Designing a minibinder for a Pontibacter DUF5680 protein

The target is a DUF5680 domain-containing protein from Pontibacter, possibly just one domain of it: MEKENLFQGHLKLTTFCYFKDSNTWNFNFEEKVILQSECLWRFLGNGKIRYTSNDHGQRYGLERPLDLEKEIKELLHNYALLRIGRNLMTGDLYFEFDKEYKFELLTDSIGFENWSLNVNSNLIIGLGQGDVARFE

The starting design is a 74-residue minibinder: MLDIEKYFSVKIVRTEQGRRRFVVQPLSDGELYEYYKPLREALSERLEEKGIDKLSQEEAAEIAKETFDEVIEQ

All structures and binding outcomes here come from computer prediction, not from measurement.

Suppose the replacements T15W and R21V were present. Would the starting design become a poorer binder? Yes, a far poorer one, by prediction. The binder's Thr15, on its first strand, lies against target Leu127 and hydrogen-bonds to Asp131. Its Arg21, on the second strand, bonds to the backbone of target Gly111 and Leu127. Tryptophan may be too bulky and valine's side chain cannot hydrogen-bond, but with no reliable pose for this candidate, both reasons are inferences.

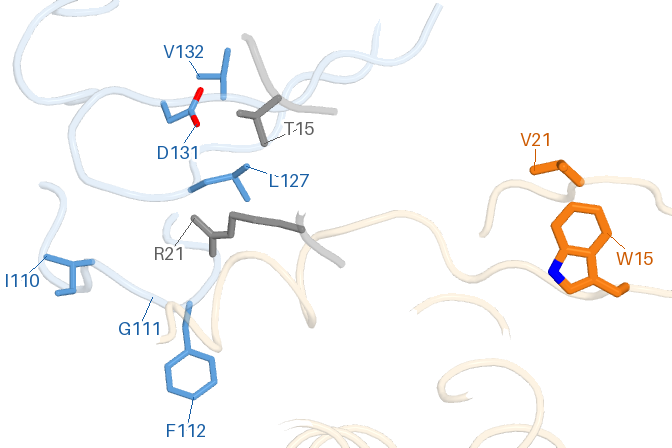
R21V and T15W laid onto the earlier pose near target Gly111, Leu127 and Asp131, with old side chains gray, new ones orange and target residues blue. These views use one predicted model apiece and draw its polar contacts as dashes; a bond that most other predictions lack is treated as absent in the text.

Are T15N and R21I expected to enhance or reduce affinity? They are expected to reduce it greatly, and no dependable pose emerges. Asparagine is polar but may be the wrong shape for target Asp131, while isoleucine cannot supply arginine's hydrogen bonds.

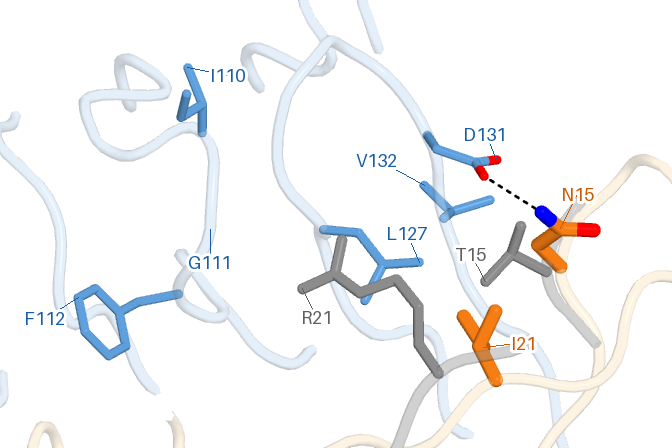
T15N and R21I near target Gly111, Leu127 and Asp131.

Are V23S and K37R harmful or helpful? Harmful, according to the prediction. The binder's Val23, on the second strand, rests on target Ile125. Its Lys37, on the first helix, bonds to the backbone of target Ser22 and forms a salt bridge with Glu38. Serine offers less hydrophobic surface and arginine reshapes the charged tip, but the pose is too uncertain to say which matters.

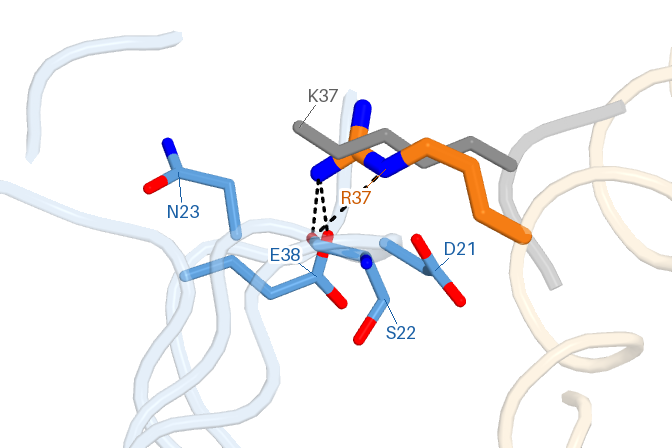
K37R near target Ser22 and Glu38.

Which direction does predicted binding move with E16Y and K37R? Steeply downward. The binder's Glu16, in the loop between the strands, forms salt bridges with target Arg86 and Arg134, while its backbone bonds to Asp131 and Val132. Tyrosine removes the negative charge, a plausible cause, though the pose is unreliable and K37R may contribute.

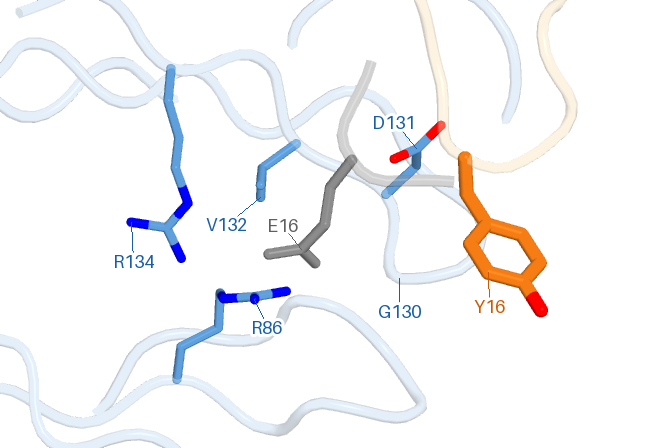
E16Y laid onto the earlier pose near target Arg86, Val132 and Arg134.

Is the candidate with T15W and R19H worse at binding than the running best, still the starting design? Yes, it is predicted to be much worse, with no settled pose. The binder's Arg19, on the second strand, hydrogen-bonds to target Gln129, which the shorter histidine may not reach. Tryptophan at 15 is again an equal suspect.

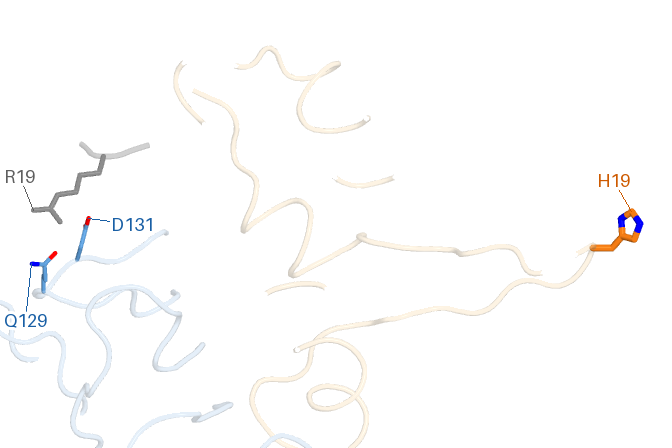
R19H laid onto the earlier pose near target Gln129 and Asp131.

Suppose R19S and Y33M were present. Would binding weaken? Yes, the prediction is a severe loss, and the binder cannot be placed with confidence. Its Tyr33, on the first helix, lies against target Phe19 and Ser22 and hydrogen-bonds to Thr24. Methionine lacks both ring and hydroxyl, and serine at 19 gives up arginine's reach, so either could be responsible.

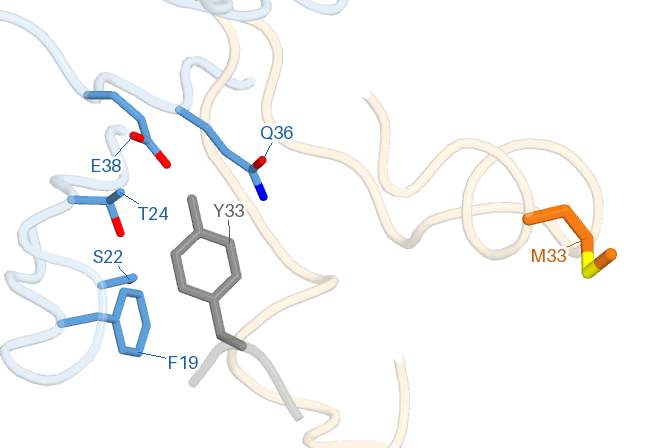
Y33M laid onto the earlier pose near target Phe19, Ser22 and Thr24.

Are T15S and Y33H expected to enhance or reduce affinity? They are expected to enhance it, and both are carried forward in a new running best. The binder's Ser15 keeps the hydrogen bond to target Asp131 but no longer packs against that residue or Leu127. His33 still lies against target Phe19 and Ser22, and now bonds to Ser22 instead of Thr24. Elsewhere, binder Val23, Pro26 and Tyr36 gain contact with target Glu113, Gln36 and Ser22, respectively. A small hydroxyl side chain and a compact polar ring may let the binder seat better, though neither can be credited alone.

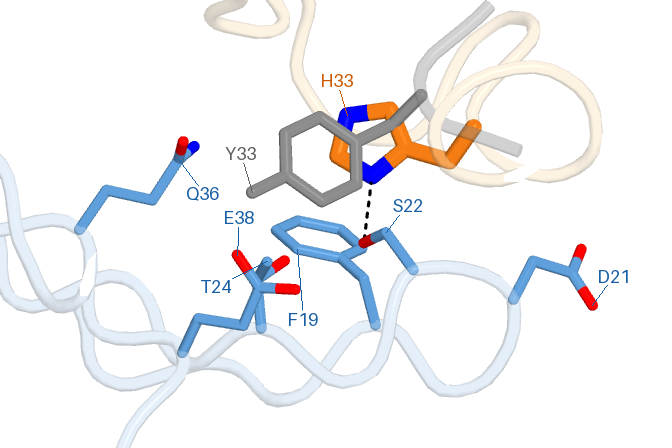
Y33H near target Phe19, Ser22 and Thr24.

Are K11R and S28G harmful or helpful? Helpful, in the prediction, and both join the running best. The binder's Lys11, on the first strand, touched target Phe135, whereas Arg11 has no lasting contact. Loop position 28 has none before or after. Binder Lys37 regains its bond to the backbone of target Ser22 and Glu41 meets Phe112, while the recent Val23 and Tyr36 contacts lapse. The replaced residues' own contacts do not explain the gain.

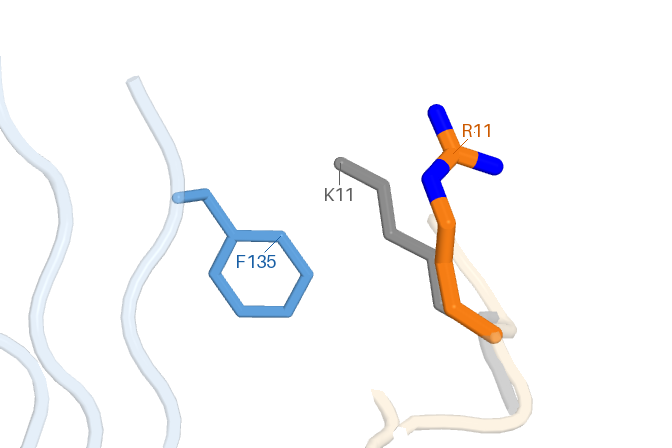
K11R near target Phe135.

Which direction does predicted binding move with R19K and Q25N? Downward. In the running best, binder Arg19 only grazes target Asp131, and Gln25, on the second strand, brushes Ser116 and Leu123. Their replacements touch just as lightly, with Lys19 also skimming Gln129. The cost may be indirect: binder Glu16 comes near the like charge of target Asp131, and His33 stops packing against target Ser22.

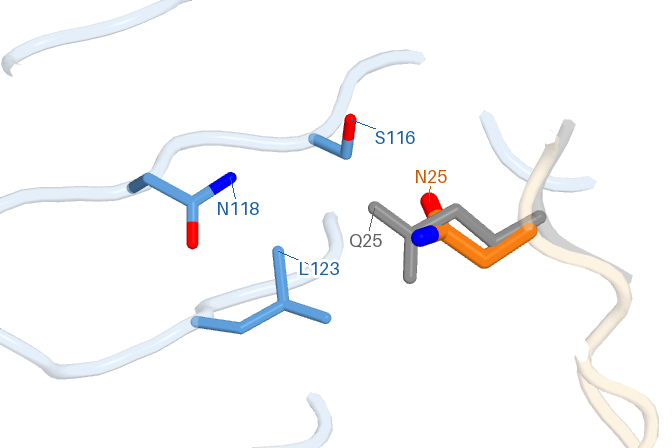
Q25N near target Ser116 and Leu123.

Is the candidate with R21K and V23T worse at binding than the running best? No, they are predicted to be comparable, so the running best stays. The binder's Lys21 still bonds to the backbone of target Gly111 and rests on Leu127. It loses the bond to the Leu127 backbone, but binder Arg19 takes that up. Thr23, shaped like valine, keeps target Ile125 and adds Glu113. Some helix contacts fall away, including the salt bridge from binder Arg40 to target Glu113, so gains and losses may cancel.

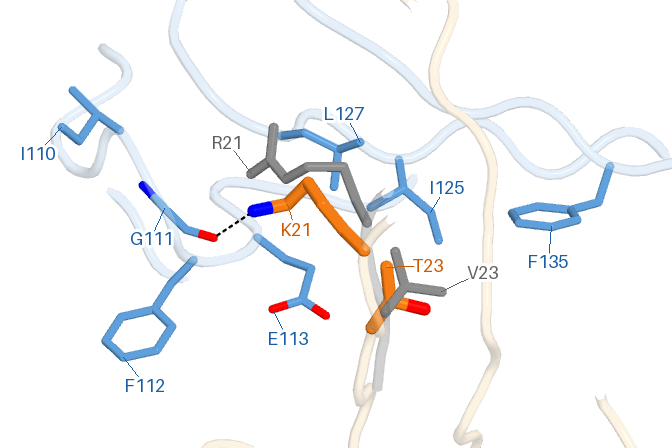
R21K and V23T near target Gly111, Glu113, Ile125 and Leu127.

Suppose S15N and E16R were present. Would this become a poorer binder? Yes, far poorer in the prediction, with no trustworthy pose. Arginine at 16 would put a positive charge beside target Arg86 and Arg134, probably turning attraction into repulsion. Asparagine may also disturb the bond from binder position 15 to target Asp131.

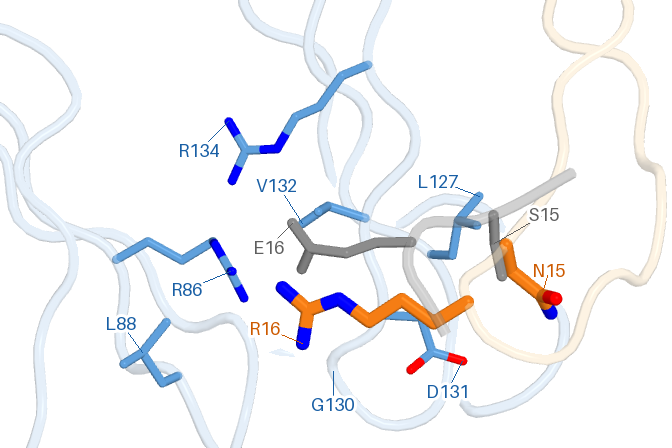
E16R and S15N near target Arg86, Asp131 and Arg134.

Are E16S and F22E expected to enhance or reduce affinity? They are expected to reduce it. The binder's Ser16 preserves the backbone bonds to target Asp131 and Val132 and adds side-chain bonds to both, but the salt bridges are gone. Binder position 22, on the second strand, hardly meets target Glu113 either way, and Glu41 and Ser44 lose touch with target Phe112. The result suggests that extra hydrogen bonds may not make up for the missing charge, though F22E could share the cost.

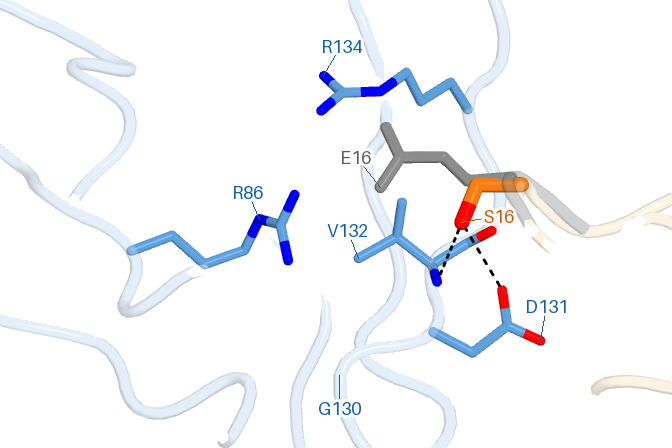
E16S near target Arg86, Asp131, Val132 and Arg134.

Are V13Y and E16T harmful or helpful? Very harmful, by prediction, and the pose is uncertain. The binder's Val13, on the first strand, sits against target Phe135, where tyrosine might crowd it. Threonine at 16 has no charge to offer the target's arginines.

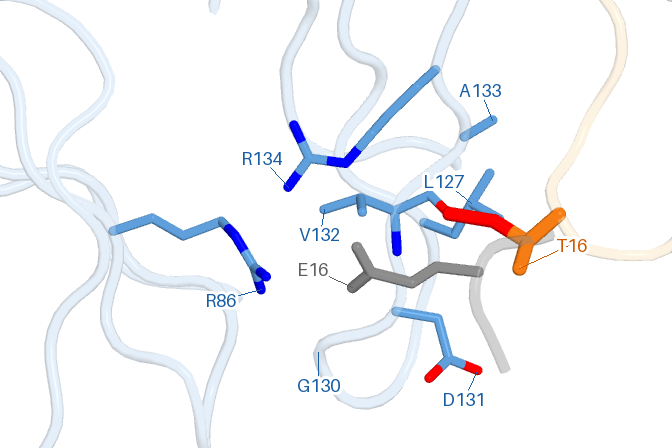
E16T near target Arg86, Val132 and Arg134.

Which direction does predicted binding move with R21I and Q25Y? Sharply downward. The binder's Ile21 still rests on target Leu127 but makes no hydrogen bond to it or to Gly111. Tyr25 packs more fully on target Ser116 and Leu123 than glutamine did, while binder Glu16 nears the like charges of target Glu4 and Asp131. Added packing apparently does not offset the lost polar contacts.

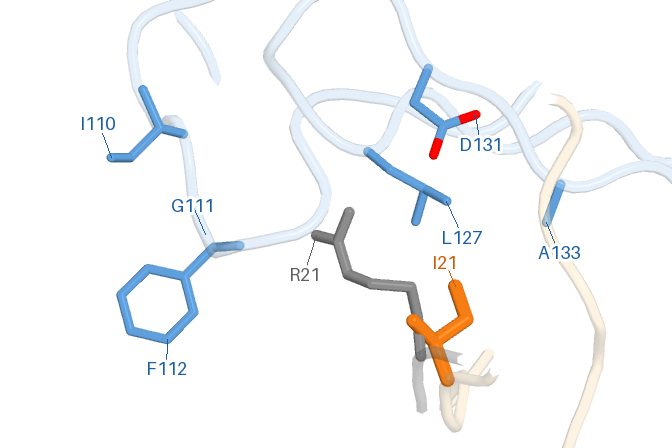
R21I near target Gly111 and Leu127.

Is the candidate with R21Q and K37Y worse at binding than the running best? No, the predictions are about level, and neither replacement is kept. The binder's Gln21 holds the bond to the backbone of target Gly111 and the packing on Leu127. Tyr37 preserves the bond to the backbone of target Ser22 and also leans on that residue. The salt bridges from binder Glu16 to target Arg86 and from Arg40 to target Glu113 lapse. Since neutral glutamine is tolerated, position 21 seems to need a hydrogen-bond donor more than a charge.

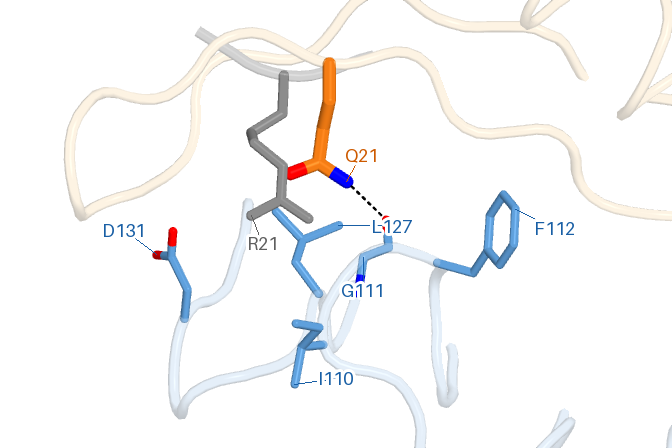
R21Q near target Gly111 and Leu127.

Suppose E16F and R19P were present. Would binding suffer? Yes, it is predicted to fall a long way, leaving no credible pose. Phenylalanine cannot form salt bridges with target Arg86 and Arg134. Proline at binder position 19 lacks a backbone NH and could distort the second strand.

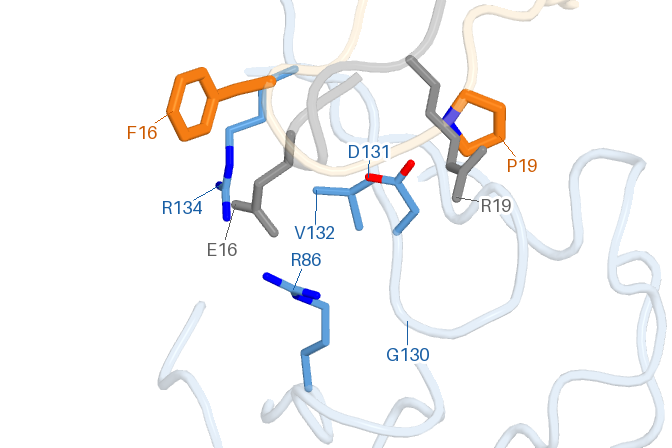
E16F and R19P laid onto the earlier pose near target Arg86, Asp131 and Arg134.

Are E16I and Y36N expected to enhance or reduce affinity? A large reduction is expected, and the binder's placement is uncertain. Isoleucine is another uncharged residue facing the target's arginines. The binder's Tyr36, on the first helix, packs against and hydrogen-bonds to target Glu38, which asparagine may be too short to do.

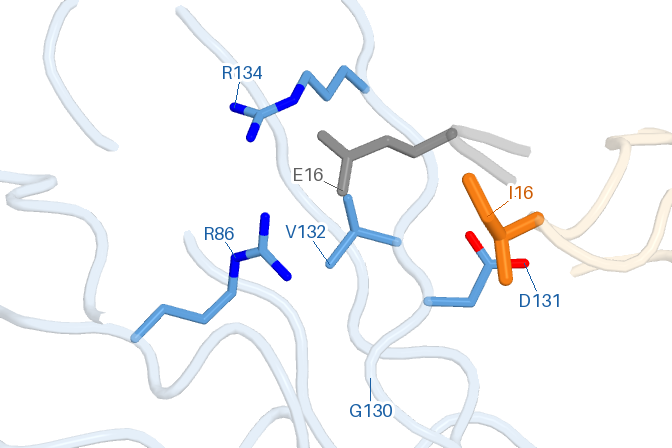
E16I laid onto the earlier pose near target Arg86, Val132 and Arg134.

Are S15N and H33Q harmful or helpful? Strongly harmful, the prediction says, with no firm pose. Glutamine can hydrogen-bond but has no ring to lay against target Phe19. However, every candidate with asparagine at binder position 15 has fared badly, so the effect of H33Q remains unclear.

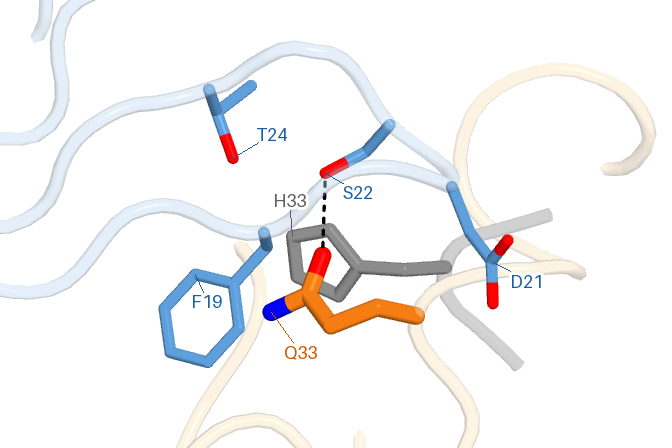
H33Q near target Phe19 and Ser22.

Which direction does predicted binding move with R21I and R40F? Far downward. The binder's Ile21 again keeps only its packing on target Leu127. Arg40, on the first helix, formed salt bridges with target Glu38 and Glu113 and lay against Phe112. Phe40 covers target Gly111, Phe112 and Glu113 but offers that acidic patch no countercharge, and binder Tyr36 loses its bond to target Glu38. Either loss of polar bonding could explain the drop.

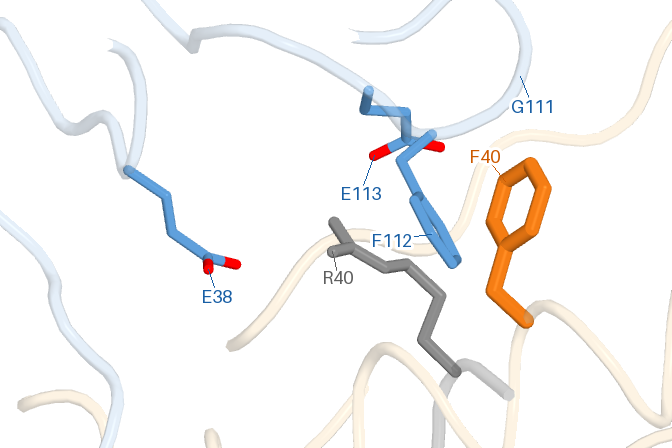
R40F near target Glu38, Phe112 and Glu113.

The best design overall carries T15S, Y33H, K11R and S28G. It is predicted to bind far better than the start, with a confidently modelled interface: MLDIEKYFSVRIVRSEQGRRRFVVQPLGDGELHEYYKPLREALSERLEEKGIDKLSQEEAAEIAKETFDEVIEQ

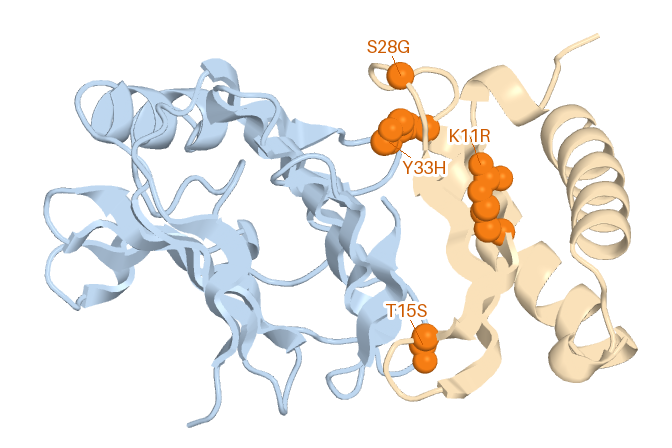
The final complex, with the target pale blue, the binder pale orange and side chains that differ from the start as orange spheres.

What does this target want from a binder? The predictions favor glutamate at binder position 16, facing target Arg86 and Arg134, with the backbone of Glu16 and Gln17 bonded to the target's Asp131 and Val132 stretch. They favor a small hydroxyl side chain at 15 for target Asp131, and a long hydrogen-bond donor at 21 for the Gly111 backbone, where arginine, lysine and glutamine all serve. Compact side chains suit the strands: valine at 13 against target Phe135, and valine or threonine at 23 against Ile125.

On the binder's helix, the predictions favor a ring at 33 against target Phe19, with histidine in the best design, and a donor at 37 for the Ser22 backbone. The best design also keeps Tyr36 on target Glu38 and Arg40 between target Glu38 and Glu113.

They disfavor removing or reversing the charge at binder position 16, valine or isoleucine at 21, and tryptophan or asparagine at 15. Every candidate that replaces Arg19 also does worse, despite that residue's light contact. Because all replacements come in pairs, patterns that recur across candidates deserve more trust than any single result.